# Fitting an antibody to an acidic patch on a phage tail protein

The site on this phage tail protein mixes many acidic side chains with a few greasy ones. A binder has to cover the nonpolar surface without leaving the neighboring carboxylates short of partners.

Target: MKNITVKYGVDSLTKQVEADFTFGDLQDSDMFKAALGFGDRTKALVSGIEQSPDTVIPAGVTVVLETAANTKA

Starting antibody Fv: VH: QVQLVQSGPEVKKPGASVKVSCKASGYTITRYAISWVRQAPGQGLEWLGWISFRNGKTNYAQKFQGRVTMTTDTSTSTASMELRSLRSDDTAVYYCARSNAHISLFDGSSGVESFDPWGQGTLVTVSS VL: DIQMTQSPVSLSASVGDRVTITCRASQSVDKFLNWYQQKPGRAPKLLIYYASTLKTGGPSRFSGRGSETEFSLTISSLQPEDFATYYCQQSYDSPLTFGQGTKLEIK

The two are predicted to dock like this:
């Protein structure tokens, strides 16, 4: 188990999650979507650096979610 | 589109085993679990357990502990549930359902958020 | 195990009626409460998750509310296609458990 803090806009939520919880798991989570109000197209940032959805979220970090710019062709 | 497609109906005698398969498509299967839920004729829904495609971790309902085995094969995108020592009251439609996992509950166990989508169901009839 | 008790067990209502189905948990489940709709011969379908969030594309006449131990599902204006059995389900603690269902008949 690990604690993570997630911010979207002005909203913030800290939750305990499984140790192998990834940025993709966060972006796909119904609970986090419902609680923070983000949609299906986001990018996840740690200290301003975009993270791969397959990367495990380090314990104790703050993840900032933003609506994704158009990153597809 | 996200789909779960289950194996065909089974007829078994008491004491036998049954294995139901569930093939997933249309999504990243390693981010989700498969839950198994059954429904006896005219009755409500009963959860049997879940298995993670990521790591094969399982959580079985205590009622079925010792009689159920869940497995995954990521190369074929297939989850399977085997129920052993069948009884007549195991007659039911067995569903697989995709579930979000990996959120801790207050007791520190892995949680499952919701079931979406569901497979079409597999009728298992146990009769002597 | 967390027991989920729905009421009523069944009901009949007319098209256009406002219908409320309740679900009580034997202990707190926070907001980890989902609602499913099941039509005869079909698999259940997710309707509402996290107590009050309508699944994308779901009909806006459905709403959920509640937290902890007391939850409700409301249909603001009943339509003929809402004939179904409705189940609540807690996703707070293992084993995951469902309410016994509420059968809704349209009259």
């Amino acid at each position: 188990m690990k604690n993570i803090t997630v911010k979207y806009g002005v909203d913030s939520l800290t939750k305990q999650v499984e140790a192998d919880f990834t940025f993709g798991d966060l972006q796909d989570s119904d609970m986090f979507k419902a609680a923070l109000g983000f949609g299906d197209r986001t990018k996840a940032l740690v200290s301003g650096i975009e993270q791969s959805p397959d990367t495990v979220i380090p314990a104790g970090v703050t993840v900032v979610l933003e609506t994704a710019a158009n990153t597809k062709a | 589109q996200v789909q779960l497609v289950q194996s065909g109906p089974e007829v078994k005698k008491p004491g036998a085993s049954v294995k139901v398969s569930c093939k997933a498509s249309g999504y990243t299967i390693t981010r989700y679990a498969i839950s198994w839920v059954r429904q006896a004729p005219g009755q409500g829904l009963e959860w049997l357990g879940w298995i993670s495609f990521r790591n094969g971790k399982t959580n079985y309902a205590q009622k079925f502990q010792g009689r159920v085995t869940m497995t995954t094969d990521t190369s074929t995108s297939t989850a399977s549930m085997e129920l052993r020592s069948l009884r007549s009251d195991d007659t039911a439609v067995y569903y697989c359902a995709r579930s979000n996992a990996h959120i801790s509950l207050f007791d520190g166990s892995s949680g499952v958020e919701s079931f979406d989508p569901w497979g079409q169901g597999t009728l298992v009839t146990v009769s002597s | 195990d967390i027991q989920m008790t729905q009421s009523p067990v069944s009901l009949s209502a007319s098209v256009g009626d406002r219908v409320t189905i309740t679900c009580r948990a034997s202990q707190s489940v926070d907001k980890f409460l989902n609602w499913y709709q099941q039509k005869p011969g079909r698999a259940p379908k997710l309707l509402i998750y996290y107590a009050s969030t309508l699944k994308t594309g779901g009909p806006s006449r459905f709403s959920g509310r509640g937290s902890e131990t007391e939850f409700s599902l409301t249909i603001s204006s009943l339509q003929p296609e809402d004939f179904a059995t409705y189940y609540c389900q807690q996703s707070y603690d293992s084993p995951l458990t469902f309410g016994q269902g509420t059968k809704l008949e349209i009259k």

H: and L: mark heavy- and light-chain residues, numbered sequentially along each chain; residues without a prefix belong to the target. All structures and outcomes here are model predictions, untested by experiment.

## 1. H:S104K and H:F106Q

The variant swaps S to K at position H:104 and F to Q at H:106, both in CDR-H3. The serine rests against M1, while the phenylalanine has no stable target contact. Predicted affinity increases, and this becomes the current lead. H:K104 still meets M1, and H:Q106 remains unengaged. Added positive charge may suit the acidic site, but neither swap is isolated.

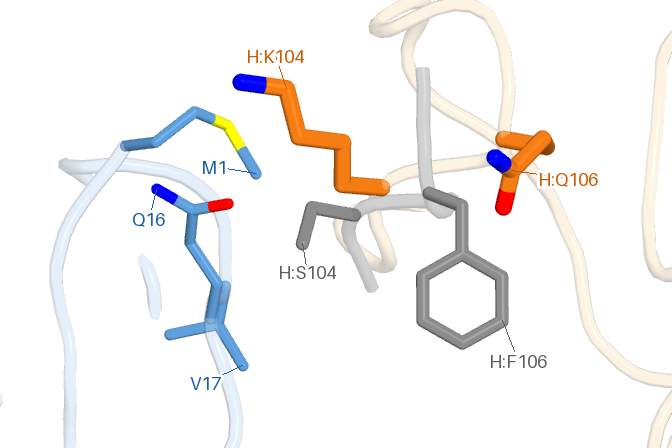
H:S104K and H:F106Q with M1, Q16 and V17; old side chains are gray, new ones orange and target residues blue. These views use one predicted model apiece and draw its polar contacts as dashes; a bond that most other predictions lack is treated as absent in the text.

## 2. L:F32Y and L:L96P

Next come F to Y at L:32, which lies against M31, and L to P at L:96, which makes no lasting contact. Predicted affinity is essentially unchanged, so the lead stays. The tyrosine keeps M31 and hydrogen-bonds to K15. H:I103 gains packing on M31 and F32 while H:E113 loses it on D30, changes that may offset each other.

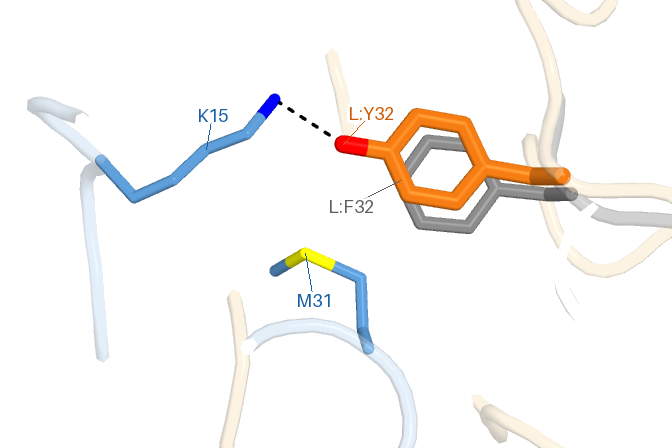
L:F32Y with K15 and M31.

## 3. H:R31I and L:T53L

This variant swaps R to I at H:31 and T to L at L:53. The CDR-H1 arginine packs against G24 and forms a salt bridge with D28; the threonine touches A34. The result is a large predicted loss, and the lead is retained. No reliable binding mode emerges. Isoleucine cannot pair with D28, a plausible cause, though the leucine may contribute.

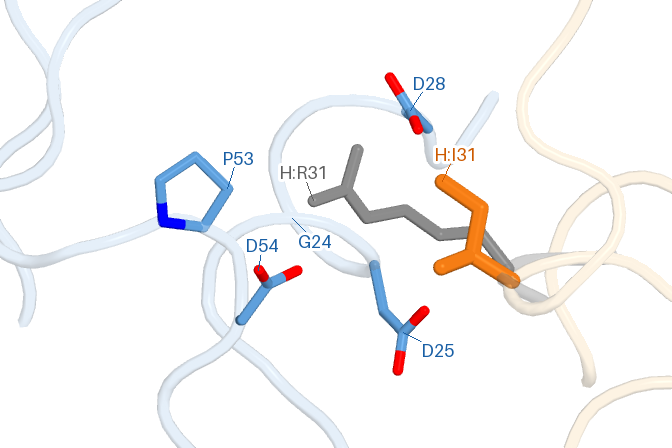
H:R31I overlaid on the earlier pose, with G24, D25, D28, P53 and D54.

## 4. H:R31Q and H:R54F

The swaps are R to Q at H:31, the partner of D28, and R to F at H:54. The latter arginine, in CDR-H2, forms salt bridges with D20 and D25 and hydrogen-bonds to the D20 backbone. The variant is a far poorer predicted binder and is dropped. Its placement is uncertain. Removing both cations probably leaves the aspartates uncompensated.

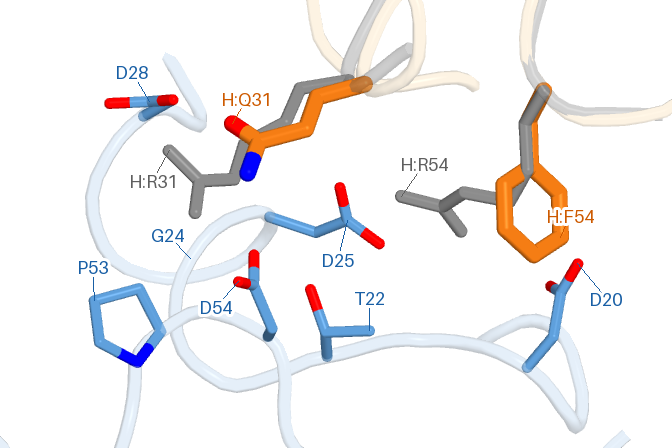
H:R31Q and H:R54F overlaid on the earlier pose, with target residues including D20, D25 and D28.

## 5. H:I103L and L:Y49E

Here I goes to L at H:103, which contacts F21, and Y to E at L:49, a framework residue lying against D30. Predicted affinity decreases sharply, leaving the lead in place. The model finds no convincing pose. A carboxylate beside D30 could be repulsive, although this pair alone cannot assign the blame.

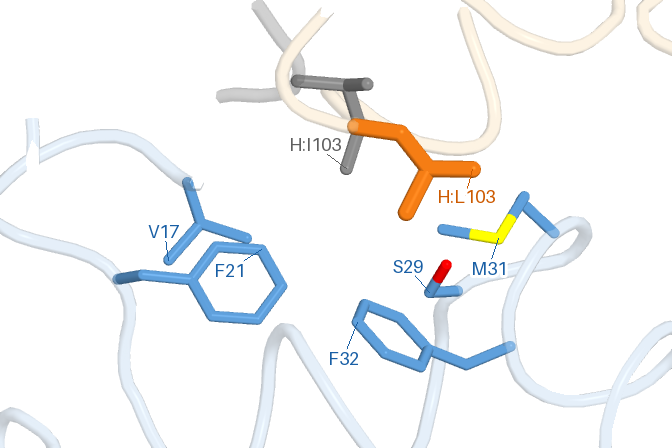
H:I103L overlaid on the earlier pose, with V17, F21, S29, M31 and F32.

## 6. H:Y32P and H:I103L

I to L at H:103, beside F21, now comes with Y to P at H:32, whose tyrosine packs against and hydrogen-bonds to D28. The combination is computed to be favorable and becomes the current lead. The leucine reaches F21, M31 and F32, while the proline only grazes D25 and L:T53 leaves A34. Fuller nonpolar packing may explain the gain. Since leucine is tolerated here, L:Y49E is the likelier culprit in variant 5.

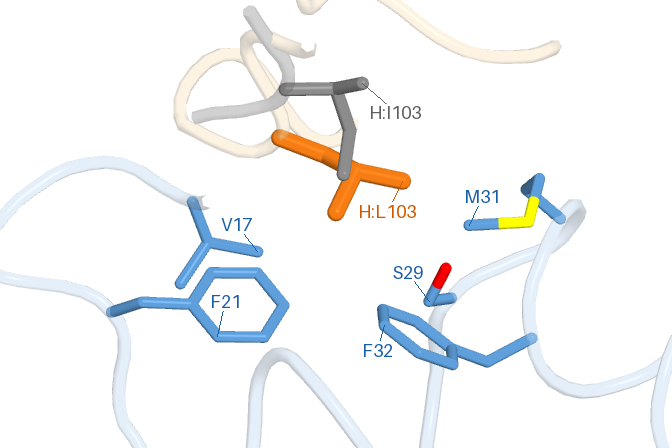
H:I103L with V17, F21, S29, M31 and F32.

## 7. H:L103Y and L:Y49M

This variant swaps L to Y at H:103, against F21, M31 and F32, and Y to M at L:49, against D30. It is computed to be strongly unfavorable and is set aside. No dependable pose results. Tyrosine may crowd the nonpolar patch, or the L:49 ring may be needed; losing it now accompanies large losses with both charged and neutral replacements.

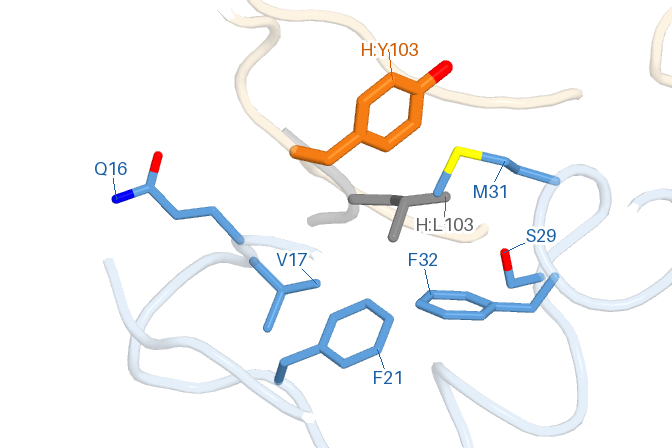
H:L103Y with target residues including F21, M31 and F32.

## 8. H:N100D and H:K104Y

The swaps are N to D at H:100, which brushes D25 and S29, and K to Y at H:104, loosely touching M1, Q16, V17 and E18. Predicted affinity decreases, so the lead holds. The aspartate sits lightly against D28, S29 and D30, and the tyrosine packs against M1. Both swaps make the loop more negative, which probably suits this site poorly.

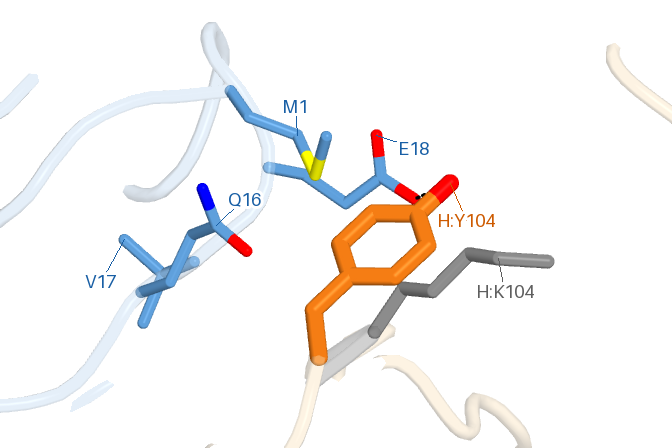
H:K104Y with M1, Q16, V17 and E18.

## 9. H:K104T and L:T56H

K to T at H:104, on the fringe of M1 and Q16 to E18, is paired with T to H at L:56, which hydrogen-bonds to D40. This is a predicted loss, and neither swap is kept. H:T104 packs against M1 and E18 and hydrogen-bonds to E18, but the histidine only skims D40. H:L103 also loses F21, and H:E113 its bond to the M31 backbone. These losses may outweigh the new bond.

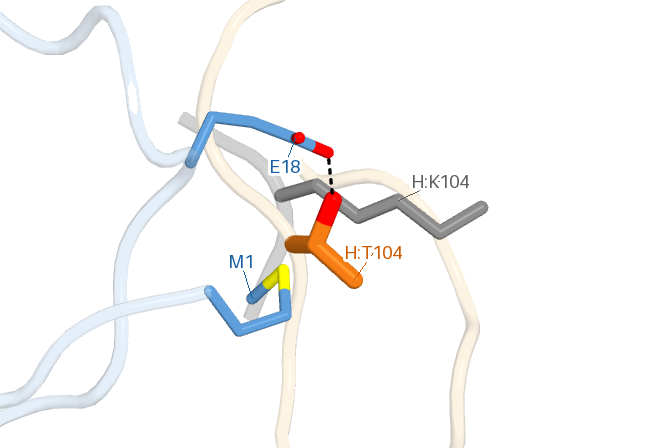
H:K104T with M1 and E18.

## 10. H:E113Y and L:T56R

Here E goes to Y at H:113 and T to R at L:56, the partner of D40. Despite the like charge of nearby D30, the glutamate hydrogen-bonds to S29 and the backbone of D30 and M31. Predicted affinity falls steeply, and the lead stands. The variant cannot be placed with confidence. The glutamate probably caps the start of a target helix, a job tyrosine would do badly, though the arginine may share the blame.

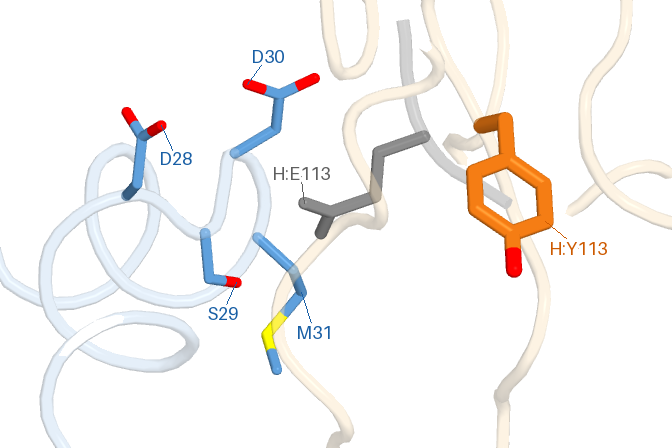
H:E113Y overlaid on the earlier pose, with D28, S29, D30 and M31.

## 11. H:N100K and H:H102K

This variant swaps N to K at H:100, lightly touching D25 and S29, and H to K at H:102, lightly touching E18 and F21. It is a poorer predicted binder and is not kept. H:K100 packs against D28 and forms a salt bridge with D30, while H:K102 stays marginal. The contacts do not explain the loss, but extra positive charge is evidently no guarantee of a gain.

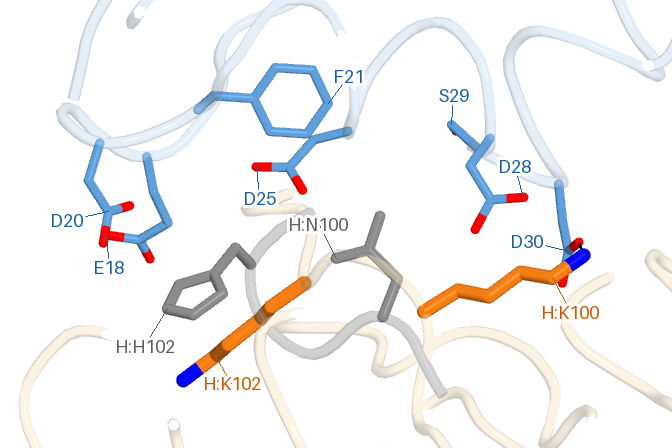
H:N100K and H:H102K with target residues including E18, F21, D28 and D30.

## 12. H:L103D and L:F32W

The swaps are L to D at H:103, against F21, M31 and F32, and F to W at L:32, against M31. The pair is computed to be unfavorable, so the lead remains. Tryptophan keeps M31, but the aspartate gives up the nonpolar patch and lies near E18, probably the main cost. L:T56 also loses D40, while H:H102 gains packing on F21 and L:Y49 on K33.

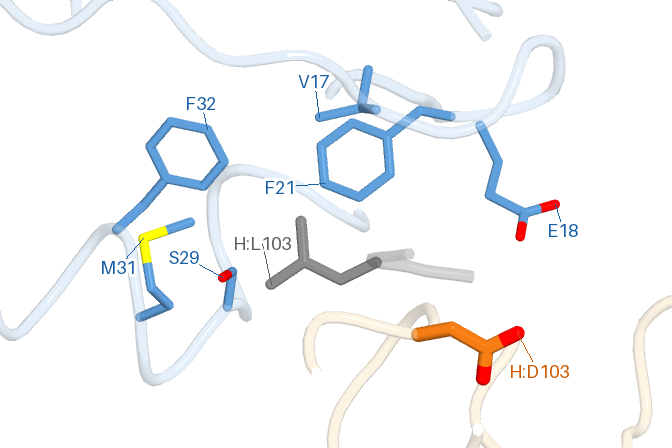
H:L103D with V17, E18, F21, S29, M31 and F32.

## 13. L:S91N

The only swap is S to N at L:91, a CDR-L3 position without a persistent target contact. Predicted affinity increases, making this the current lead. The asparagine does not engage the target either, so any effect is presumably indirect.

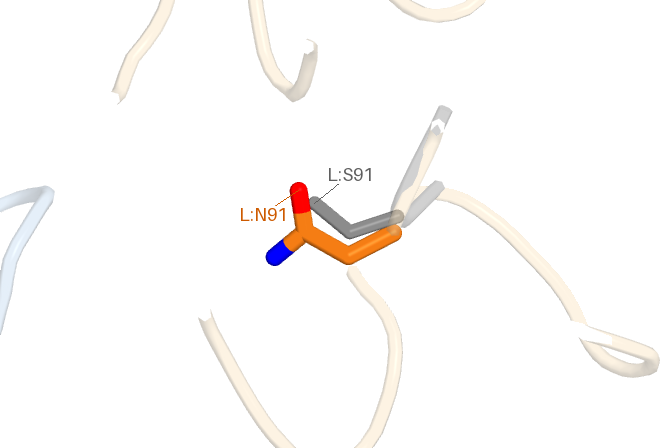
L:S91N, with no target residue close enough to be drawn.

## 14. H:P32Y and H:G108R

This variant swaps P back to Y at H:32 and G to R at H:108; neither old residue holds a steady contact. It is a better predicted binder and takes over as the current lead. The tyrosine again hydrogen-bonds to D28, while the arginine finds no stable partner. H:L103 gains packing on F32, but H:N55 loses its bond to D20, H:H102 its packing on E18 and H:K104 its packing on M1. The restored bond or added charge may help. Since swaps in both directions at H:32 accompany gains, its own contribution is unresolved.

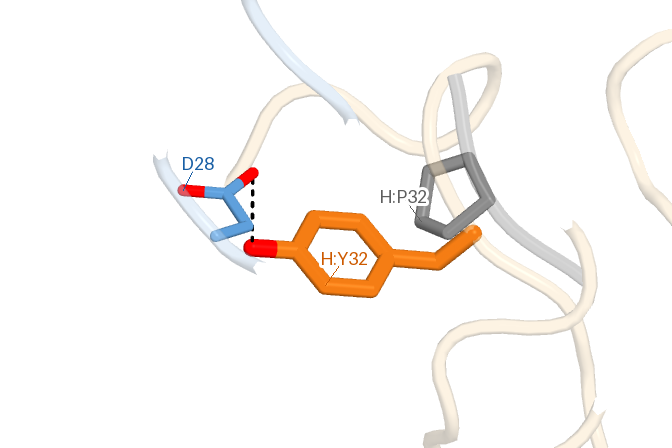
H:P32Y with D28.

## 15. H:K104P and H:L105Q

K to P at H:104, which rests on E18, comes with L to Q at H:105, which rests on M31. Predicted affinity decreases, and the lead is unchanged. The proline meets M31, while the glutamine only brushes M1 and Q16. H:L103 loses F21 and M31, suggesting a distorted loop. H:R31 trades its G24 backbone bond for a salt bridge with D54, and H:H102 gains F21, apparently without compensating.

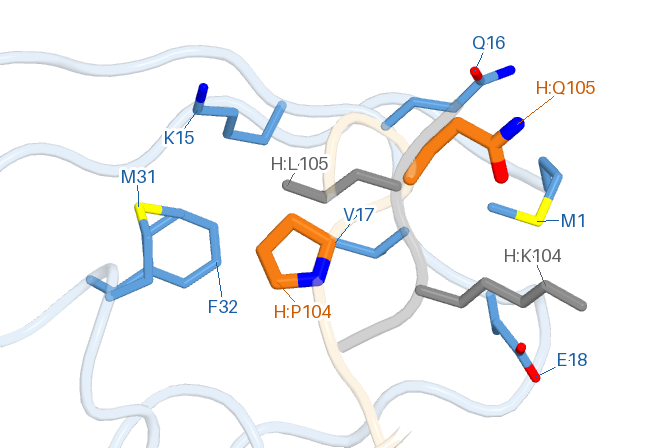
H:K104P and H:L105Q with target residues including M1, Q16, E18 and M31.

## What the target wants

The best design is variant 14, carrying H:I103L, H:S104K, H:F106Q, H:G108R and L:S91N. It is a far better predicted binder than the start, with a moderately confident interface.

Final design: VH: QVQLVQSGPEVKKPGASVKVSCKASGYTITRYAISWVRQAPGQGLEWLGWISFRNGKTNYAQKFQGRVTMTTDTSTSTASMELRSLRSDDTAVYYCARSNAHLKLQDRSSGVESFDPWGQGTLVTVSS VL: DIQMTQSPVSLSASVGDRVTITCRASQSVDKFLNWYQQKPGRAPKLLIYYASTLKTGGPSRFSGRGSETEFSLTISSLQPEDFATYYCQQNYDSPLTFGQGTKLEIK

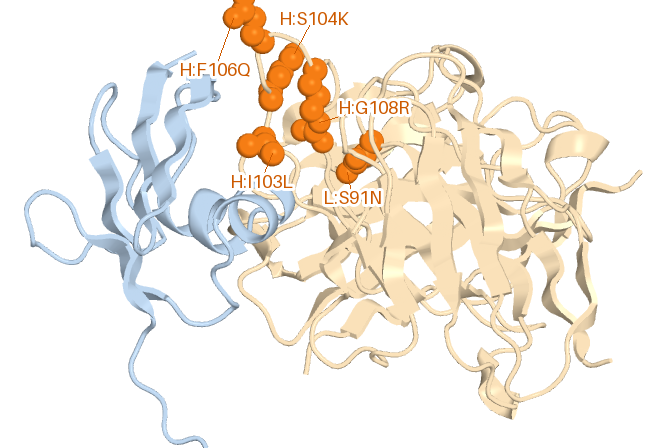
The final complex, with the target pale blue, the binder pale orange and side chains that differ from the start as orange spheres.

Most swaps come in pairs, so individual preferences are inferred. The predictions favor arginines at H:31 and H:54 facing D28, D20 and D25, and a glutamate at H:113 bonding to S29 and the D30 and M31 backbone. The patch of F21, M31 and F32 suits a leucine at H:103, with H:L105 and aromatic rings at L:32 and L:50 also covering M31. Around the edge, they favor keeping L:Y49 against D30, L:T56 bonded to D40, lysine at H:104 and neutral asparagine at H:100.

The changes to avoid are removing the anchoring arginines or H:E113, replacing L:Y49, putting acids beside the target's carboxylates, and placing a bulky or charged residue at H:103. Positive charge appears useful at particular positions, but a new salt bridge alone does not ensure a predicted gain.